User: A tryptophan lies among the strands of this site on a Streptomyces ricin-type beta-trefoil lectin domain protein.

The target is: MKNHQQLRHHEFRLSKNQNSYNCLEVEGSNFENGARVQRWDCNGQEGSYWNMVPIGGNAVEIRSWSWGKCLEVDNGSTGNGARVQIWDCKGYEHQRWFLDDDFGIRNVHSGKVLEIEDSSTSNGARAQQWSDAGKRTQRWYWNIAM

The starting minibinder is: MSVSLNVPEEISPENLPVFLFGRVDGIKIQVMMFKNRKGKVKARILMAGKNEEAAEEAIEKVIEIAKKQGLELSKEDIKVDFVDEEDFDFEE

Co-folded model of the target and the binder:
Amino acid sequence: MKNHQQLRHHEFRLSKNQNSYNCLEVEGSNFENGARVQRWDCNGQEGSYWNMVPIGGNAVEIRSWSWGKCLEVDNGSTGNGARVQIWDCKGYEHQRWFLDDDFGIRNVHSGKVLEIEDSSTSNGARAQQWSDAGKRTQRWYWNIAM
Amino acid sequence: MSVSLNVPEEISPENLPVFLFGRVDGIKIQVMMFKNRKGKVKARILMAGKNEEAAEEAIEKVIEIAKKQGLELSKEDIKVDFVDEEDFDFEE
Repeated sequence: MKNHQQLRHHEFRLSKNQNSYNCLEVEGSNFENGARVQRWDCNGQEGSYWNMVPIGGNAVEIRSWSWGKCLEVDNGSTGNGARVQIWDCKGYEHQRWFLDDDFGIRNVHSGKVLEIEDSSTSNGARAQQWSDAGKRTQRWYWNIAM
Repeated sequence: MSVSLNVPEEISPENLPVFLFGRVDGIKIQVMMFKNRKGKVKARILMAGKNEEAAEEAIEKVIEIAKKQGLELSKEDIKVDFVDEEDFDFEE
């Protein structure tokens, strides 16, 4: 029997009451360690697909569908504006995320939430962590891809 | 009053989040059952069309599914959001 969760992937989209085609993606579908994560239109590109993998402690790893790299805060920073990227999964707390009731995605290490800088809807806007302020760019929907 | 959801074979606190998809009264829905940082089971329902009656049916079905799997889930643990159909990957 195929593992249902391992065979599925998800697009993460910004919470919206406006234009809804904003995906979290690995830049250029380049899955090297340290690859930048950003907002881009949802075009079915390989880098826009993710899996959520339970890991205990009420947390998940958010892994790129390709190569299984972990979404993480660069260098384990706890600061506002620290960039978000992918890296080999090493079990670090800055590679682990809580799923909040309001669809905030909260870094286990810093307690800050995943967001798109400058509340931007432009392609290439960078993903970062920031103190939770309830902004739409800090709230994420999913879309089940088959 | 029809509800059709593809339910994963096993749903437990150890394998959350899990995702369900299907239709309620012809309206596409996607459901995420997840555990928040305090360990409480929650669900979020995205519906491809605003219909309060269908939303109540979806909520009741999700509660029923959770109960059959031994999970505690009540109405206050479930939030419904209405989205444009274009936000789903389901093809017509």

Expert: Every structure and binding effect here is computed, not measured. Replacements are in the binder, and each design is compared with the baseline, the best so far.

User: Does serine in place of Asn36 sacrifice binding strength?

Expert: Yes, predicted strength falls sharply. Asn36 hydrogen-bonds to target Asp101, whereas the serine design finds no reliable placement. Asparagine's reach and shape probably suit that bond.

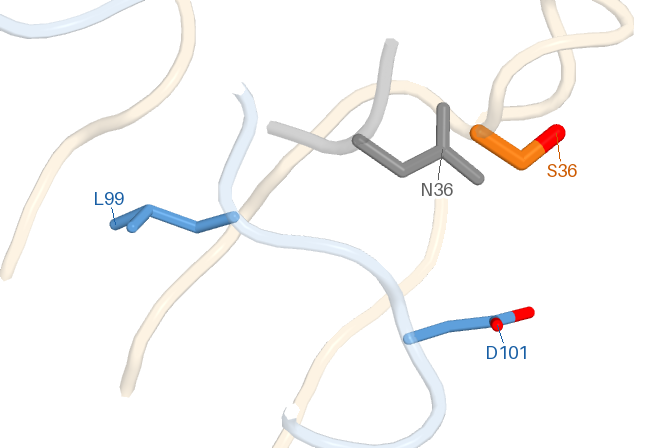
Serine (orange) in place of Asn36 (gray), with target Leu99 and Asp101 (blue). Dashes in these pictures mark polar contacts in a single prediction; the description keeps to bonds found in a majority of the models.

User: Would you expect tyrosine in place of Phe34 to help engagement?

Expert: Yes, it is predicted to help, and becomes the baseline. The ring still rests against target Leu99, while simple contact with target Asp101 becomes a hydrogen bond, presumably through the added hydroxyl.

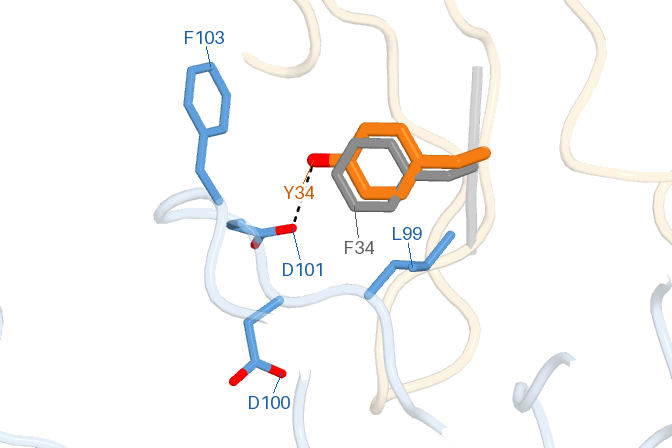
Tyrosine in place of Phe34, with target Leu99 and Asp101.

User: Imagine tyrosine in place of Asn6, glutamate in place of Asp81 and leucine in place of Val83. How does affinity compare?

Expert: Predicted affinity is higher, and all three carry forward. Position 6 has no lasting contact, but Glu81 adds target Tyr141, and Leu83 reaches target Tyr21 and Tyr141. Longer side chains may cover these rings better, though no replacement is isolated.

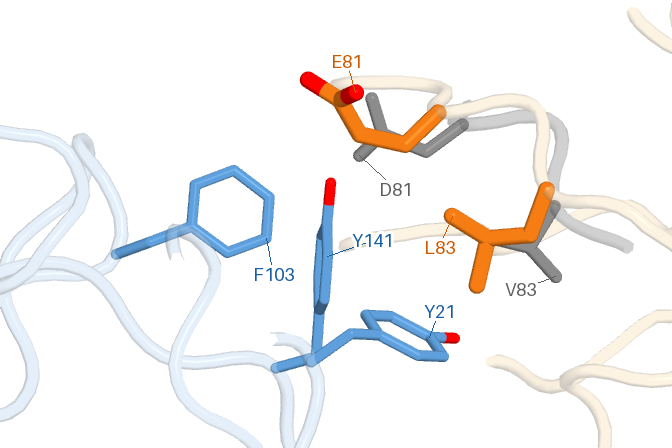
Binder Glu81 and Leu83 replacements, with target Tyr21, Phe103 and Tyr141.

User: Tell me whether leucine in place of Phe19, glutamate in place of Gln30 and asparagine in place of Asp89 leave binding better or worse.

Expert: Neither; modelled binding is about equal, so the baseline stays. Leu19 loses target Trp142 and Asn89 loses a salt bridge to target Lys16. New hydrogen bonds to target Asn143 and Ile144 may compensate.

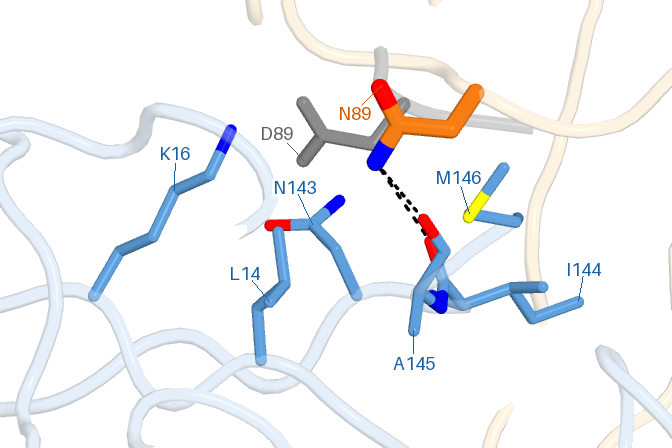
Asparagine in place of Asp89, with target Lys16 and Ile144.

User: Do arginine in place of Tyr6, phenylalanine in place of Leu16 and methionine in place of Tyr34 sacrifice strength?

Expert: Yes, the predicted loss is large. Met34 lacks tyrosine's hydrogen bond to target Asp101, the binder shifts, and its Pro17 leaves target Met52 and Leu99. Blame cannot be assigned individually.

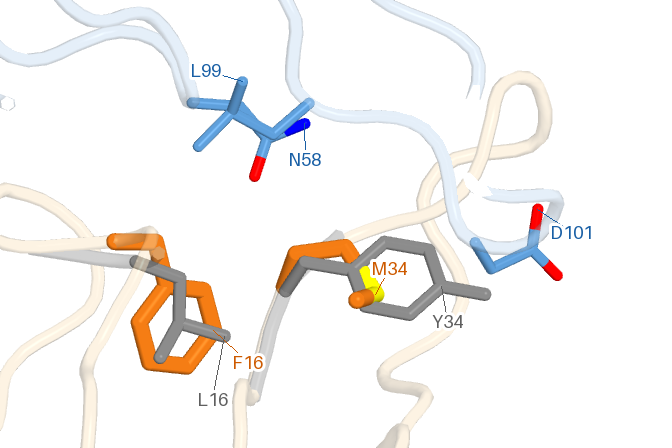
Binder Met34 and Phe16 replacements, with target Asn58, Leu99 and Asp101, the old binder overlaid on the new pose.

User: Should valine in place of Pro17 help engagement?

Expert: No, it is predicted to hinder it greatly. Pro17 nestles against target Met52 and Leu99; with valine, no dependable complex emerges. Both are nonpolar, so proline's rigid shape may be what matters.

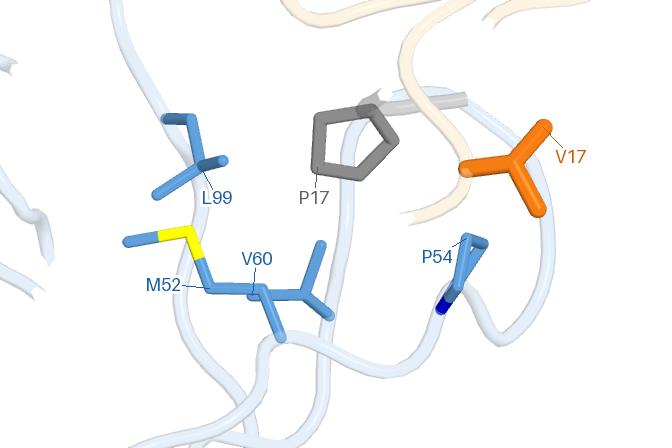
Valine in place of Pro17, with target Met52 and Leu99.

User: Picture phenylalanine in place of Pro17, glutamine in place of Arg37 and tyrosine in place of Lys79. How does affinity compare?

Expert: Computed affinity is much lower. Phe17 keeps proline's partners, but Gln37 loses the salt bridge to target Asp100, and Tyr79 trades a hydrogen bond for contact with target Phe103. Extra packing apparently cannot offset the losses.

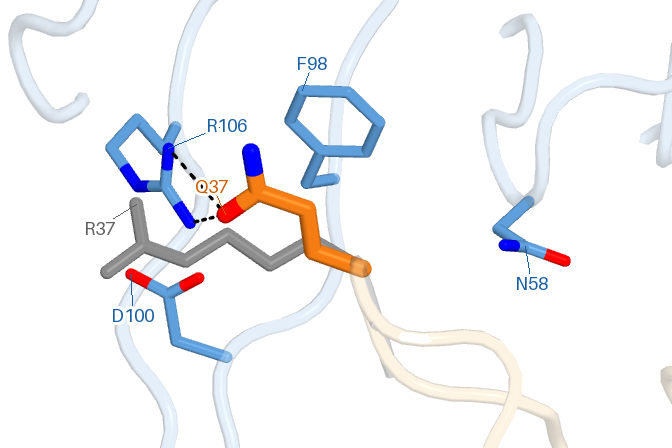
Glutamine in place of Arg37, with target Phe98, Asp100 and Arg106.

User: Is binding better or worse with isoleucine in place of Leu20, alanine in place of Gln30 and lysine in place of Arg37?

Expert: Far worse in the prediction, with no trustworthy pose. Leu20 only grazes the target. Alanine cannot make Gln30's hydrogen bonds to the target backbone, and lysine keeps arginine's charge without its shape; either might contribute.

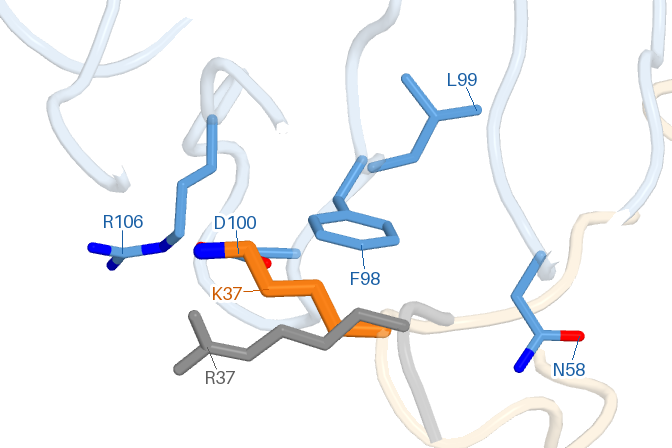
Lysine in place of Arg37, overlaid on the earlier pose, with target Phe98 and Asp100.

User: Do valine in place of Leu16, asparagine in place of Gln30 and glycine in place of Glu91 cost strength?

Expert: No, predicted strength is preserved, and the baseline stands. Positions 16 and 91 merely brush the target. Asn30 swaps bonds to the target backbone for one to target Asn143, perhaps an even trade.

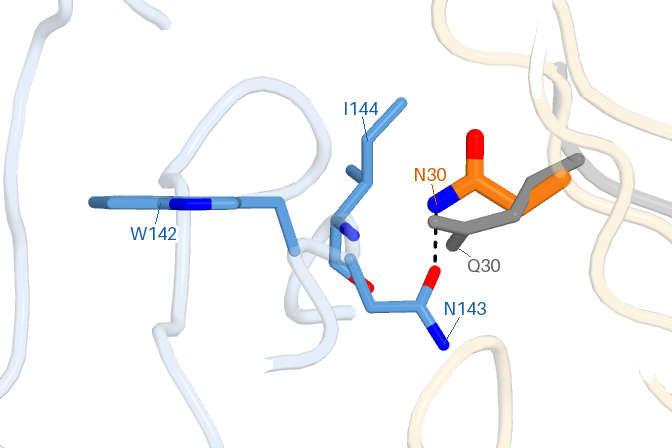
Asparagine in place of Gln30, with target Trp142, Asn143 and Ile144.

User: Would glutamate in place of Gln30, glutamine in place of Glu81 and methionine in place of Leu83 help?

Expert: No, modelled engagement seems unaffected, so none is kept. Gln81 loses target Phe103, but Glu30 still hydrogen-bonds to target Ile144, and Met83 covers the same target tyrosines as leucine.

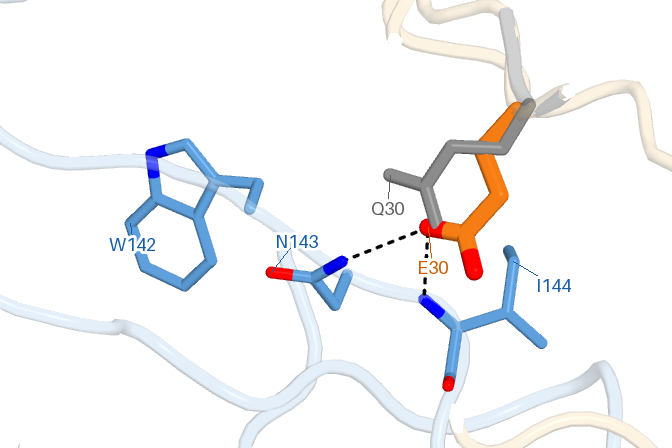
Glutamate in place of Gln30, with target Asn143 and Ile144.

User: Imagine lysine in place of Tyr34, tryptophan in place of Leu83 and tyrosine in place of Asp87. What happens to affinity?

Expert: Predicted affinity drops steeply. Lys34 gains a salt bridge to target Asp101, but the binder shifts and its Asn36 loses that partner. Trp83 leaves target Tyr21, which Tyr87 still touches. The new charge pair seems insufficient compensation.

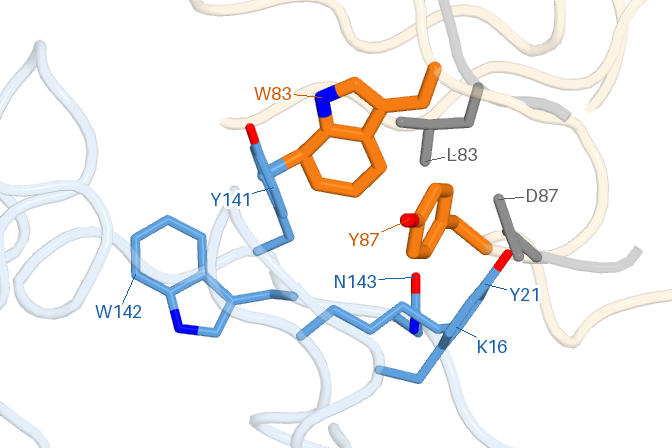
Binder Tyr87 and Trp83 replacements, with target Lys16, Tyr21 and Tyr141.

User: Tell me how binding fares with phenylalanine in place of Met32, tyrosine in place of Asn36 and lysine in place of Glu91.

Expert: Much worse, as modelled, with no convincing placement. Met32 fits against target Met52, Leu99 and Trp142, and Asn36 bonds to target Asp101, while Glu91 is peripheral. Rigid rings may crowd those close contacts.

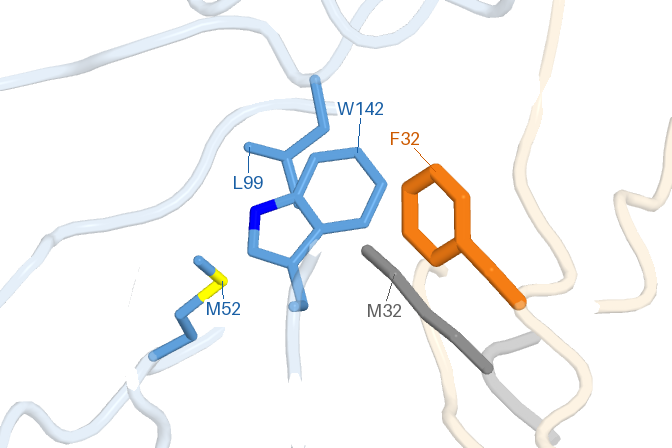
Phenylalanine in place of Met32, with target Met52, Leu99 and Trp142.

User: Do leucine in place of Phe19, leucine in place of Arg37 and arginine in place of Lys38 sacrifice strength?

Expert: Yes, predicted strength declines. Leu19 loses target Trp142, Leu37 cannot pair with target Asp100, and position 38 stays marginal. An earlier design tolerates Leu19, so the missing salt bridge is the likelier cause.

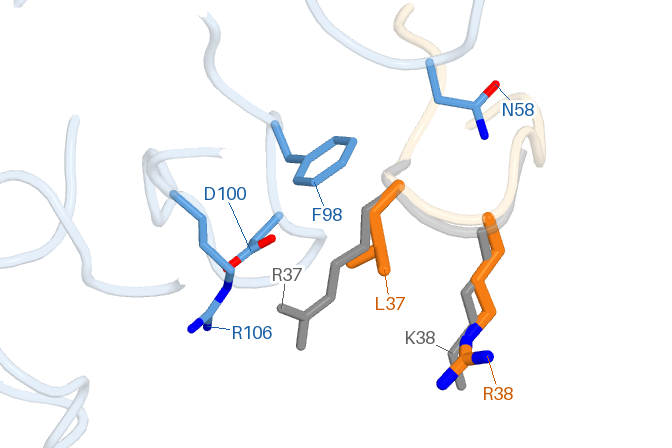
Binder Leu37 and Arg38 replacements, with target Asn58 and Asp100.

User: Would you expect tyrosine in place of Phe21, glutamine in place of Arg44 and phenylalanine in place of Asp87 to help?

Expert: Yes, predicted engagement improves, making this the baseline. Binder Tyr21 retains target Ile144, and Gln44 keeps arginine's contacts. Phe87 spreads across target Lys16, Tyr21, Tyr141 and Asn143. That broader packing plausibly helps, though the gain belongs to the combination.

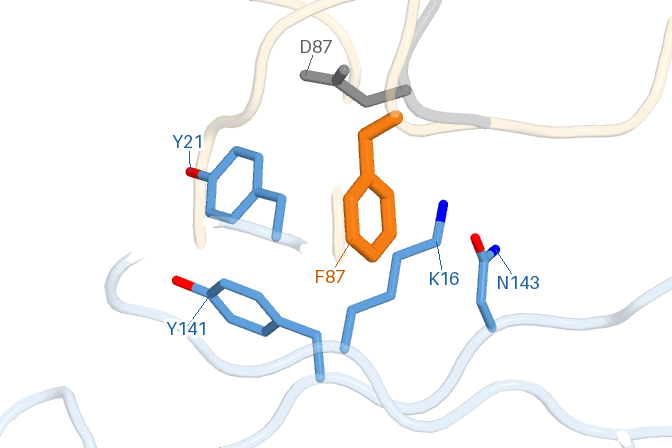
Phenylalanine in place of Asp87, with target Lys16, Tyr21, Tyr141 and Asn143.

User: Suppose the only difference is aspartate in place of Glu10. How does affinity compare?

Expert: Computed affinity is roughly unchanged, and the baseline stays. Neither acid makes lasting target contact from this loop.

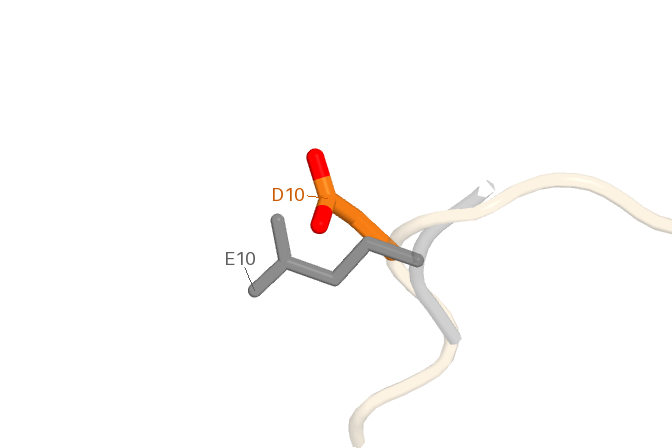
Aspartate in place of Glu10, with no target residue nearby.

User: Is binding better or worse with glutamine in place of Glu14, glutamate in place of Lys38 and phenylalanine in place of Leu83?

Expert: Neither; predicted binding is similar, so none carries forward. Gln14 remains peripheral. Phe83 adds target Tyr21, while Glu38 brings negative charge near target Asp101, effects that may cancel.

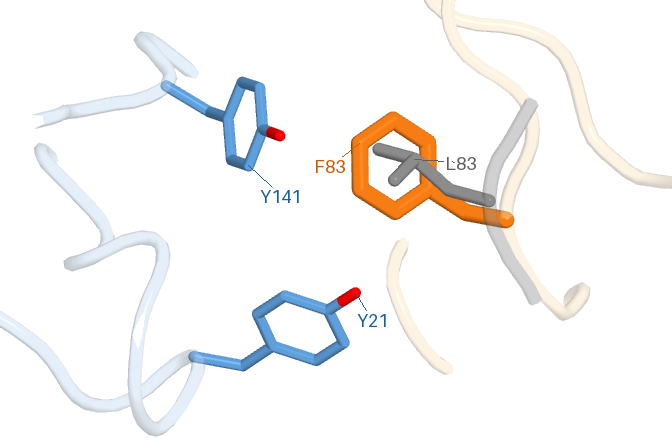
Phenylalanine in place of Leu83, with target Tyr21 and Tyr141.

User: Do glutamate in place of Asn15, tyrosine in place of Phe19 and leucine in place of Gly39 sacrifice strength?

Expert: Yes, modelled binding weakens. Position 15 stays marginal and Leu39 gains contact with target Gly57 and Asn58, but Tyr19 leaves target Arg13, Met52 and Trp142 for target Phe12. Its hydroxyl may suit that largely nonpolar patch poorly.

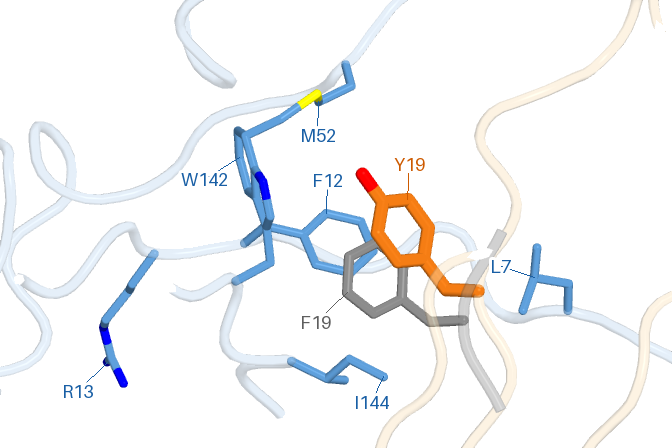
Tyrosine in place of Phe19, with target Phe12, Met52 and Trp142.

User: Which design is best overall, and what does this target want?

Expert: The best carries Tyr6, Tyr21, Tyr34, Gln44, Glu81, Leu83 and Phe87. It is predicted to bind far better than the start, with a confidently modelled interface.

Its sequence is: MSVSLYVPEEISPENLPVFLYGRVDGIKIQVMMYKNRKGKVKAQILMAGKNEEAAEEAIEKVIEIAKKQGLELSKEDIKVEFLDEEFFDFEE

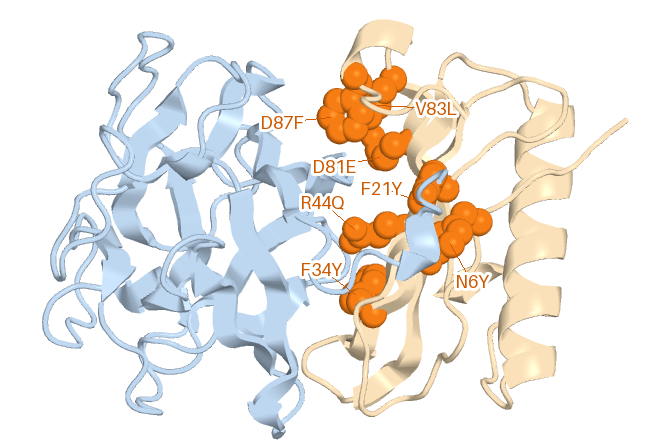
The final complex, with the target pale blue, the binder pale orange and changed side chains as orange spheres.

The predictions favor nonpolar binder residues Pro17, Phe19 and Met32 over the target's Met52, Leu99 and Trp142. The target's acidic Asp100 and Asp101 suit hydrogen-bond donors and positive charge, supplied by binder Tyr34, Asn36, Arg37 and Lys42. Binder position 30 accepts several polar side chains beside target Asn143. Larger side chains at binder positions 81, 83 and 87 appear to suit the surface around target Tyr141, although that evidence comes from combined replacements.

The clearest things to avoid are serine at binder position 36 and valine at 17. Designs that give up Tyr34 or Arg37 are also predicted to bind worse, always alongside other replacements.